How does a small protein grip a surface that is part bare backbone and part oily side chains? That is the problem posed by this glycosyltransferase 2-like domain-containing protein from the Terrabacteria group. One of its strands needs hydrogen-bond partners, while the helix beside it mixes nonpolar residues with polar and charged ones.

The target sequence: MPQVSIVTPCYNAEKFISKAIDSFRNQTFTDWEYIIVDDGSTDNSAEIVSHYMQLETRLKLVKQSNTGLCITRNNGLKASSP

The starting minibinder, 63 residues long: GSLNIVIKVKENYLEIKIKDEEGAIEFRIPFEKPLSEEVEKFLKSLLEELKRAFGAKSVVIEV

Co-folded model of the target and the binder:
């Protein structure tokens, strides 16, 4: 597990989220993870996060709308990786 | 609207909230005490980067 975990509950954060992710990526300390919990965003938040996930493996997206099943589909949350 | 950073220091986590009139983003960062020097340095550097990236001129620390 990483030494630092950062968690954001996210709802319609499109104007903030890229700056947040870039701020973590600019750090010289590397042993962190960033977990974004998307609570049913209707703006471009999830699209922006999904784009960053292709570039940044320490970033994880958990979707929390009307199904909790999205949590188990994120590659960063594989069941065998406690 | 102005943009403010509010930091709440809890027993075992740090809460950083950045807010304007249209929305907010929040970071929750668990930590264990005592903080290692490396983690402490990271948290200080992160706060400075967040202030710069979001253009915040005002940081309020609430206990």
């Amino acid at each position: 597990m990483p030494q630092v975990s950062i968690v954001t509950p996210c709802y319609n954060a499109e104007k903030f989220i890229s700056k947040a992710i870039d701020s973590f990526r600019n750090q010289t300390f590397t042993d962190w993870e960033y977990i974004i919990v998307d609570d049913g965003s209707t703006d471009n938040s999830a699209e922006i996060v999904s784009h960053y996930m292709q570039l940044e493996t320490r970033l994880k997206l958990v979707k929390q709308s009307n199904t909790g099943l999205c949590i188990t589909r994120n590659n960063g949350l594989k069941a065998s990786s406690p | 609207g102005s943009l403010n950073i509010v930091i709440k220091v809890k027993e075992n986590y740090l809460e950083i909230k950045i807010k304007d009139e249209e929305g907010a983003i929040e970071f929750r960062i668990p930590f264990e005490k005592p903080l290692s020097e490396e983690v402490e340095k990271f948290l200080k550097s992160l706060l400075e980067e967040l202030k710069r990236a979001f253009g915040a001129k005002s940081v309020v620390i609430e206990v």

At the outset, the binder's third strand pairs with the target around Val7, and its helix lies against the target's Phe16, Phe24 and Phe29. All structures and effects on binding here are a prediction model's presumably reasonable guesses, not measurements. Each mutant is made from, and compared with, the best design so far, called the incumbent.

What does A24Y do in the binder's third strand? The mutant is predicted to bind more weakly. Alanine only grazes the target's Phe16, whereas tyrosine lies against its Pro9, Cys10 and Tyr11, pairs backbones with Tyr11 and hydrogen-bonds to Asp39. These added contacts do not explain the loss.

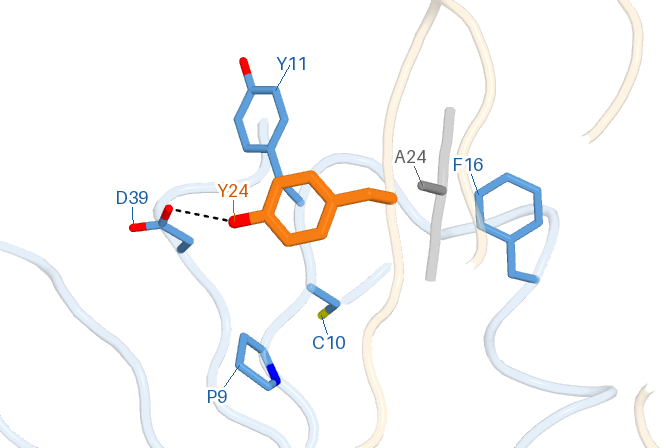
A24Y is shown near the target's Pro9, Tyr11 and Asp39, with the old side chain gray, the new one orange and target residues blue. The close-ups each come from a single predicted structure, whose polar contacts are dashed; the text follows the consensus of the predictions, so the two can differ.

How does E49Y + A53E fare in the binder's helix? The modelled interface deteriorates. Tyr49 keeps glutamate's contacts with the target's Ser23 and Asn26 and reaches Asp22, while Glu53 adds a backbone hydrogen bond to the target's Lys19. However, the binder's Phe42 and Phe54 lose the target's Trp32 and Ala20, respectively, which may outweigh the additions.

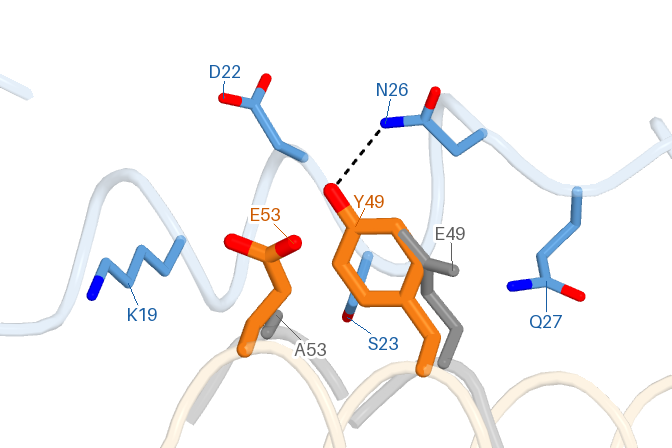
E49Y + A53E appears beside the target's Lys19, Asp22, Ser23 and Asn26.

What about A53T + F54K, near the end of that helix? The predicted loss is large, and the mutant cannot be placed reliably on the target. The incumbent's Phe54 covers the target's Phe16, Lys19 and Ala20. Putting a positive charge on that largely nonpolar patch, beside another lysine, is a plausible cause, though the threonine may contribute.

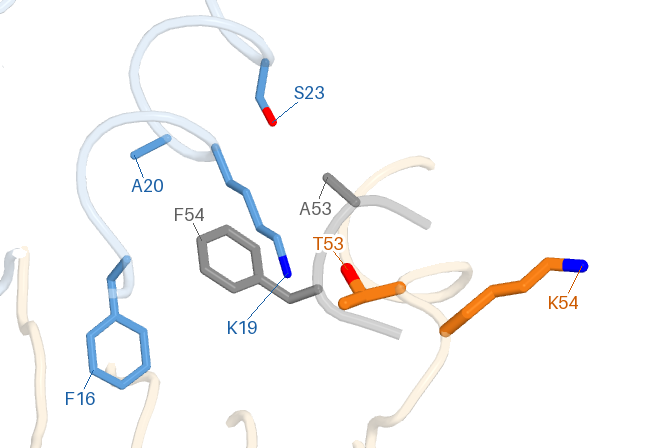
A53T + F54K is laid onto the earlier pose, near the target's Phe16, Lys19 and Ala20.

What follows from I25M + S36Y, in the third strand and a loop? Binding is predicted to weaken. Met25 retains isoleucine's partners on the target, Thr8, Phe16 and Ile17, and adds Cys10, Ala13 and Ala20. Tyr36 gives up serine's hydrogen bond to the target's Gln3, and the binder's Glu26 loses its backbone bond to the target's Thr8. The wider packing may not repay those bonds.

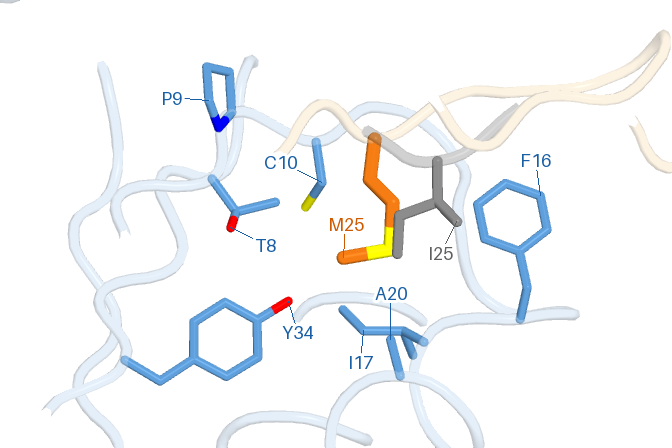
I25M is drawn among the target's Thr8, Cys10, Phe16 and Ile17.

How does the third strand take R28Y? This mutant is predicted to bind more tightly and becomes the incumbent. The backbone pairing with the target's Val7 persists, and the ring now rests against its Pro9 and Arg73. A flat aromatic face suits both proline and arginine, and removing a positive charge near Arg73 may also help.

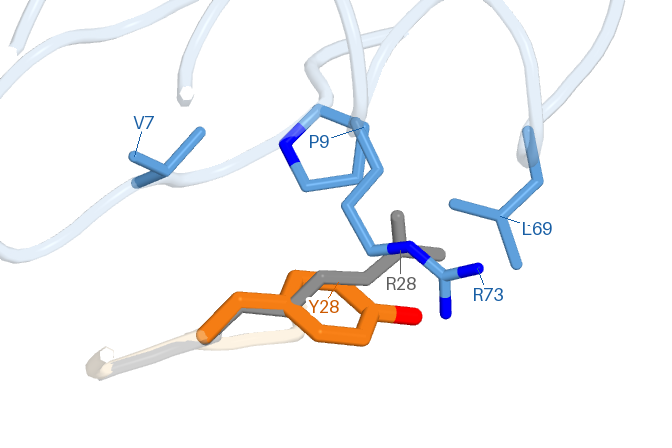
R28Y is shown by the target's Val7, Pro9 and Arg73, with the old binder laid onto the new pose.

What does A24V do in the same strand? Predicted binding is about the same, so the incumbent stays. Like alanine, valine merely brushes the target's Phe16, and its extra carbons apparently find little to cover.

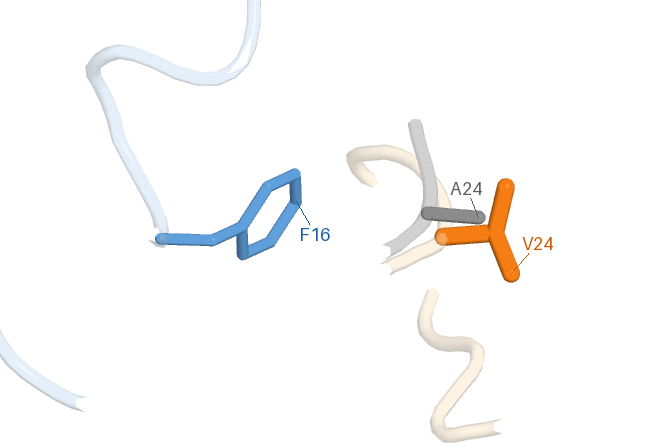
A24V sits beside the target's Phe16.

And Y13F, in the second strand? The modelled interface is essentially unchanged, and the replacement is set aside. Tyrosine scarcely reaches the target's Arg73 and phenylalanine has no lasting contact, so the hydroxyl seems to matter little.

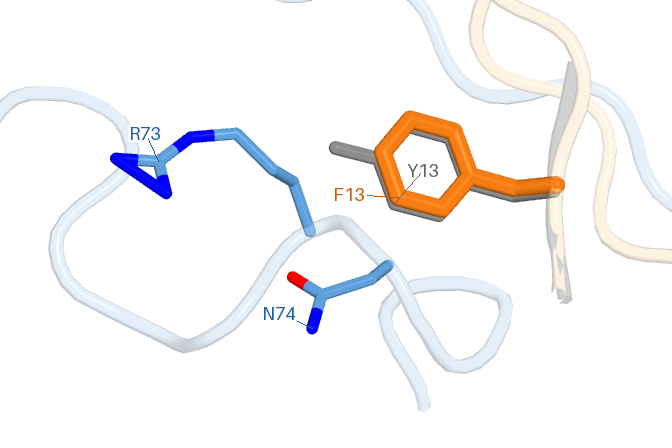
Y13F is drawn with the target's Arg73 and Asn74.

What happens with P30Y, farther along the third strand? It brings a predicted gain and is carried forward. Proline touches the target's Ser5 and Leu77 but has no backbone NH to donate. Tyrosine forms a backbone-to-backbone hydrogen bond with Ser5 and meets the target's Val7, Arg73 and Leu77. Both the longer strand pairing and the broader side chain probably help.

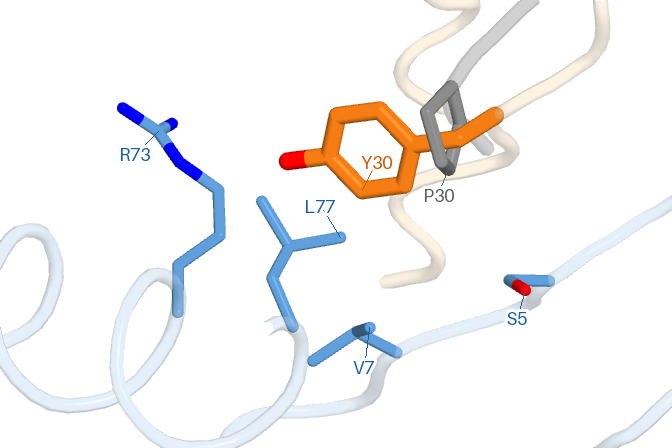
P30Y appears with the target's Ser5, Val7, Arg73 and Leu77.

How does E26Y + L46V fare, changing the third strand and helix together? The modelled interface improves, and both replacements join the incumbent. Tyr26 keeps the backbone bond to the target's Thr8 and adds packing against its Pro9 and Leu69, nonpolar neighbours that should suit a ring better than a carboxylate. Val46 still touches the target's Phe24 but trades Ser23 for Gln27. The two contributions cannot be separated.

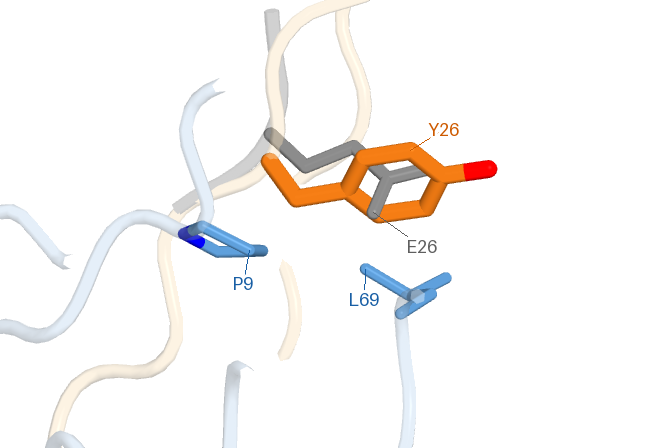
E26Y is shown with the target's Pro9 and Leu69.

What does F54V do in the helix? The mutant is predicted to bind more weakly. Where the ring spans the target's Phe16, Lys19 and Ala20, valine only skims the first two. Together with the earlier lysine mutant, this suggests that the position needs reach as well as nonpolar character.

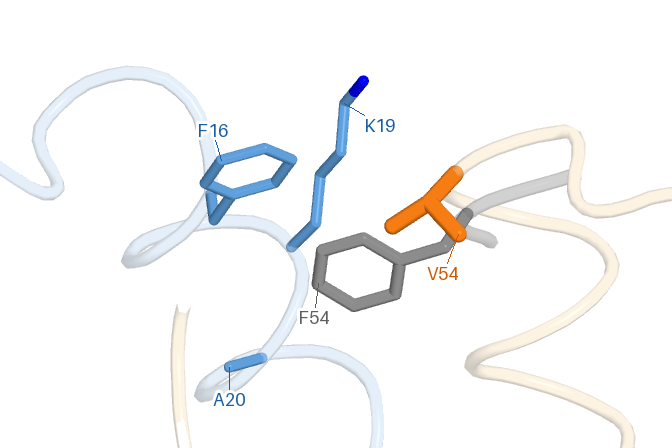
F54V is drawn near the target's Phe16, Lys19 and Ala20.

What comes of L3M + E32P, in the first strand and a loop? Tighter binding is predicted, making this the new incumbent. Leucine has no stable contact, whereas flexible methionine reaches the target's Phe16. Pro32, like glutamate, hardly meets the target's Gln3, but might stiffen the loop. The binder's Ile29 also gains the target's Phe24. Either replacement could be responsible.

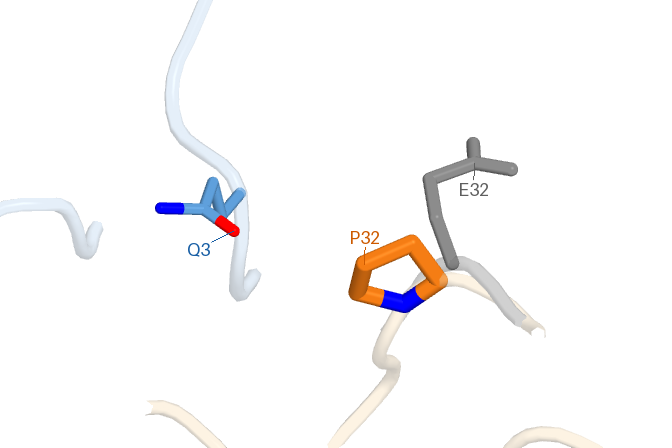
E32P appears beside the target's Gln3.

How about E38K + A56P, in the helix and the loop after it? Predicted binding holds roughly level, and neither is kept. Lys38 leans on the target's Phe29 just as glutamate does, suggesting that the sign of the charge matters little. Position 56 makes no steady contact in either form.

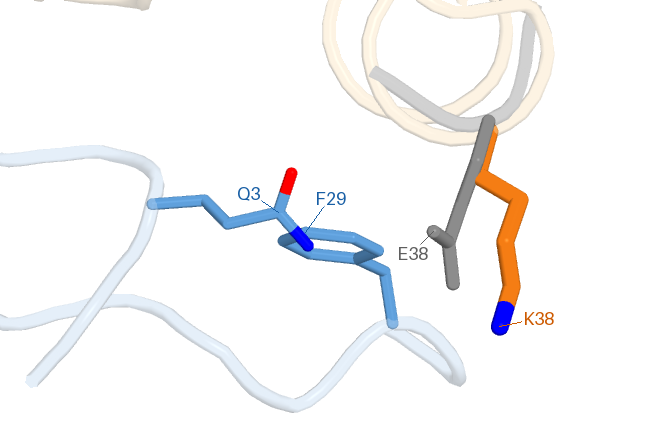
E38K is shown with the target's Gln3 and Phe29.

What is the effect of F27Y + V46Y, in the third strand and helix? The modelled interface deteriorates. Phe27 nestles among the target's Ile6, Ala20, Phe24 and Tyr34; Tyr27 hydrogen-bonds to Tyr34 but leaves Ile6 and Phe24 for the region around Phe16. Tyr46 loses the target's Gln27 and bonds to its Ala20 backbone. The binder shifts, breaking its salt bridges to the target's Lys15. The added bulk and hydroxyls may not fit the original arrangement.

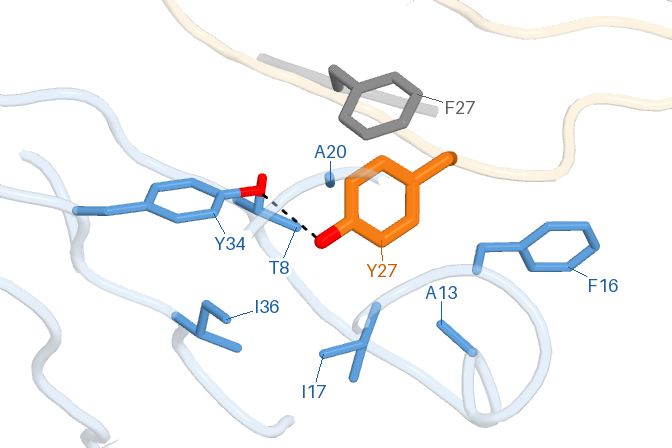
F27Y is shown near the target's Phe16, Ala20 and Tyr34, with the old binder laid onto the new pose.

What does F27A + Y30T do to the third strand? This mutant is predicted to bind far more weakly. Alanine cannot fill phenylalanine's pocket, and Thr30 keeps the backbone bond to the target's Ser5 but no longer covers its Val7 and Leu77. Again the binder shifts and the salt bridges break. Lost aromatic packing is the likely cause, though neither replacement can be singled out.

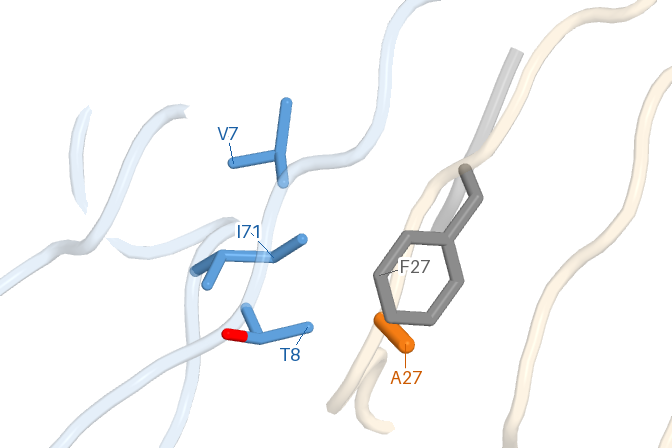
F27A is drawn by the target's Val7, Thr8 and Ile71, with the old binder laid onto the new pose.

Where does I25L + V46I lead, in the third strand and helix? There is little predicted change, and the incumbent stands. Leu25 keeps the target's Thr8 but loses its Phe16 and Ile17, while Ile46 adds the target's Ser23 to valine's contacts. The gains and losses may cancel.

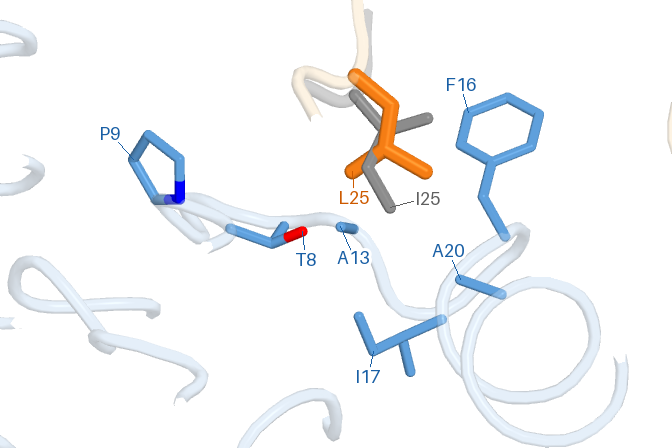
I25L appears among the target's Thr8, Phe16 and Ile17.

What about F31V, in the loop after the third strand? The modelled interface is about as good as before, so the replacement is not adopted. Valine settles against the target's Val4, which phenylalanine only grazes. Meanwhile the target's Phe24 exchanges the binder's Ile29 for its Phe42, apparently an even trade.

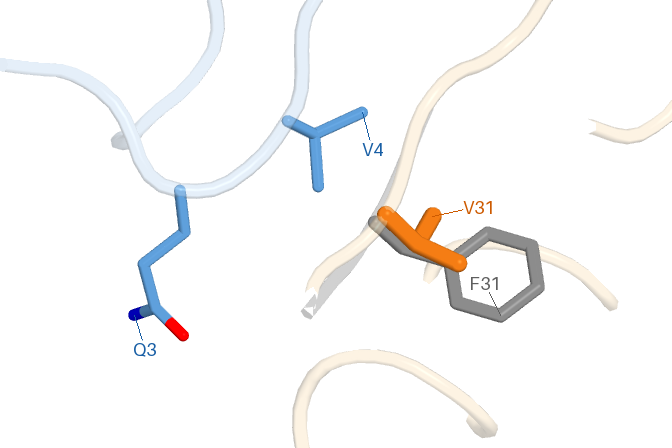
F31V is drawn with the target's Gln3 and Val4.

How does M3I + F42V fare, in the first strand and helix? The result is a predicted loss. Ile3 retains little of methionine's contact with the target's Phe16. Phe42 spans the target's Val4, Gln27, Phe29 and Trp32, of which valine reaches only Phe29. Both shorter side chains plausibly contribute.

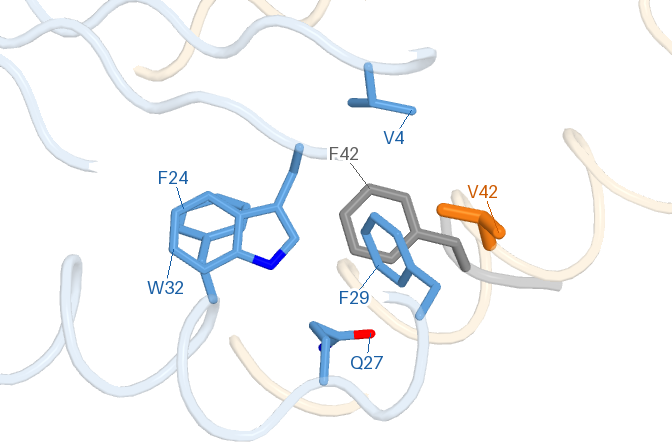
F42V is shown with the target's Val4, Gln27, Phe29 and Trp32.

The best design overall carries L3M + E26Y + R28Y + P30Y + E32P + L46V. It is predicted to bind far more tightly than the start, with a confidently modelled interface.

Its sequence: GSMNIVIKVKENYLEIKIKDEEGAIYFYIYFPKPLSEEVEKFLKSVLEELKRAFGAKSVVIEV

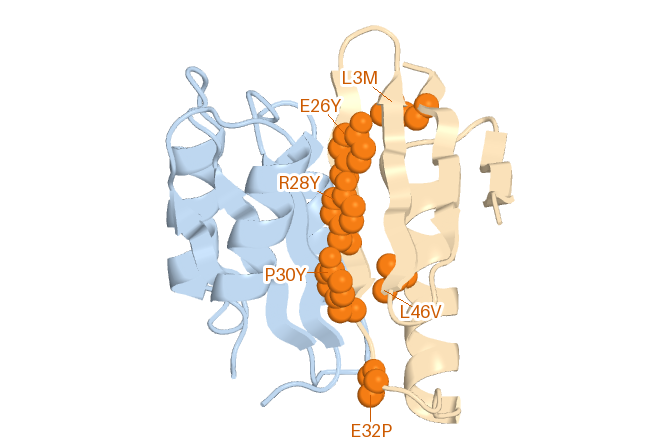
The whole final complex shows the target in pale blue and the binder in pale orange, with side chains that differ from the start as orange spheres.

For this target, the predictions favor a binder strand that hydrogen-bonds along the target's Ser5, Val7 and Thr8. On one face, tyrosines at binder positions 26, 28 and 30 cover the target's Val7, Pro9, Leu69, Arg73 and Leu77, with the clearest evidence for 28 and 30. On the other, the binder's nonpolar Ile25, Phe27 and Ile29 fit between the target's strand and helix. The binder's helix does best with large rings at 42 and 54 and a modest aliphatic side chain at 46. At the edge, its Met3 reaches the target's Phe16, and its acidic Asp20 and Glu22 pair with the target's Lys15.

The predictions disfavor tyrosine at binder position 24 and a short side chain at 54. From paired replacements, they also caution against a charge at 54, shrinking the rings at 27, 30 or 42, and placing tyrosines at both 27 and 46. Extra contacts alone do not ensure a predicted gain; they seem most useful when the strand pairing and the existing pose are preserved.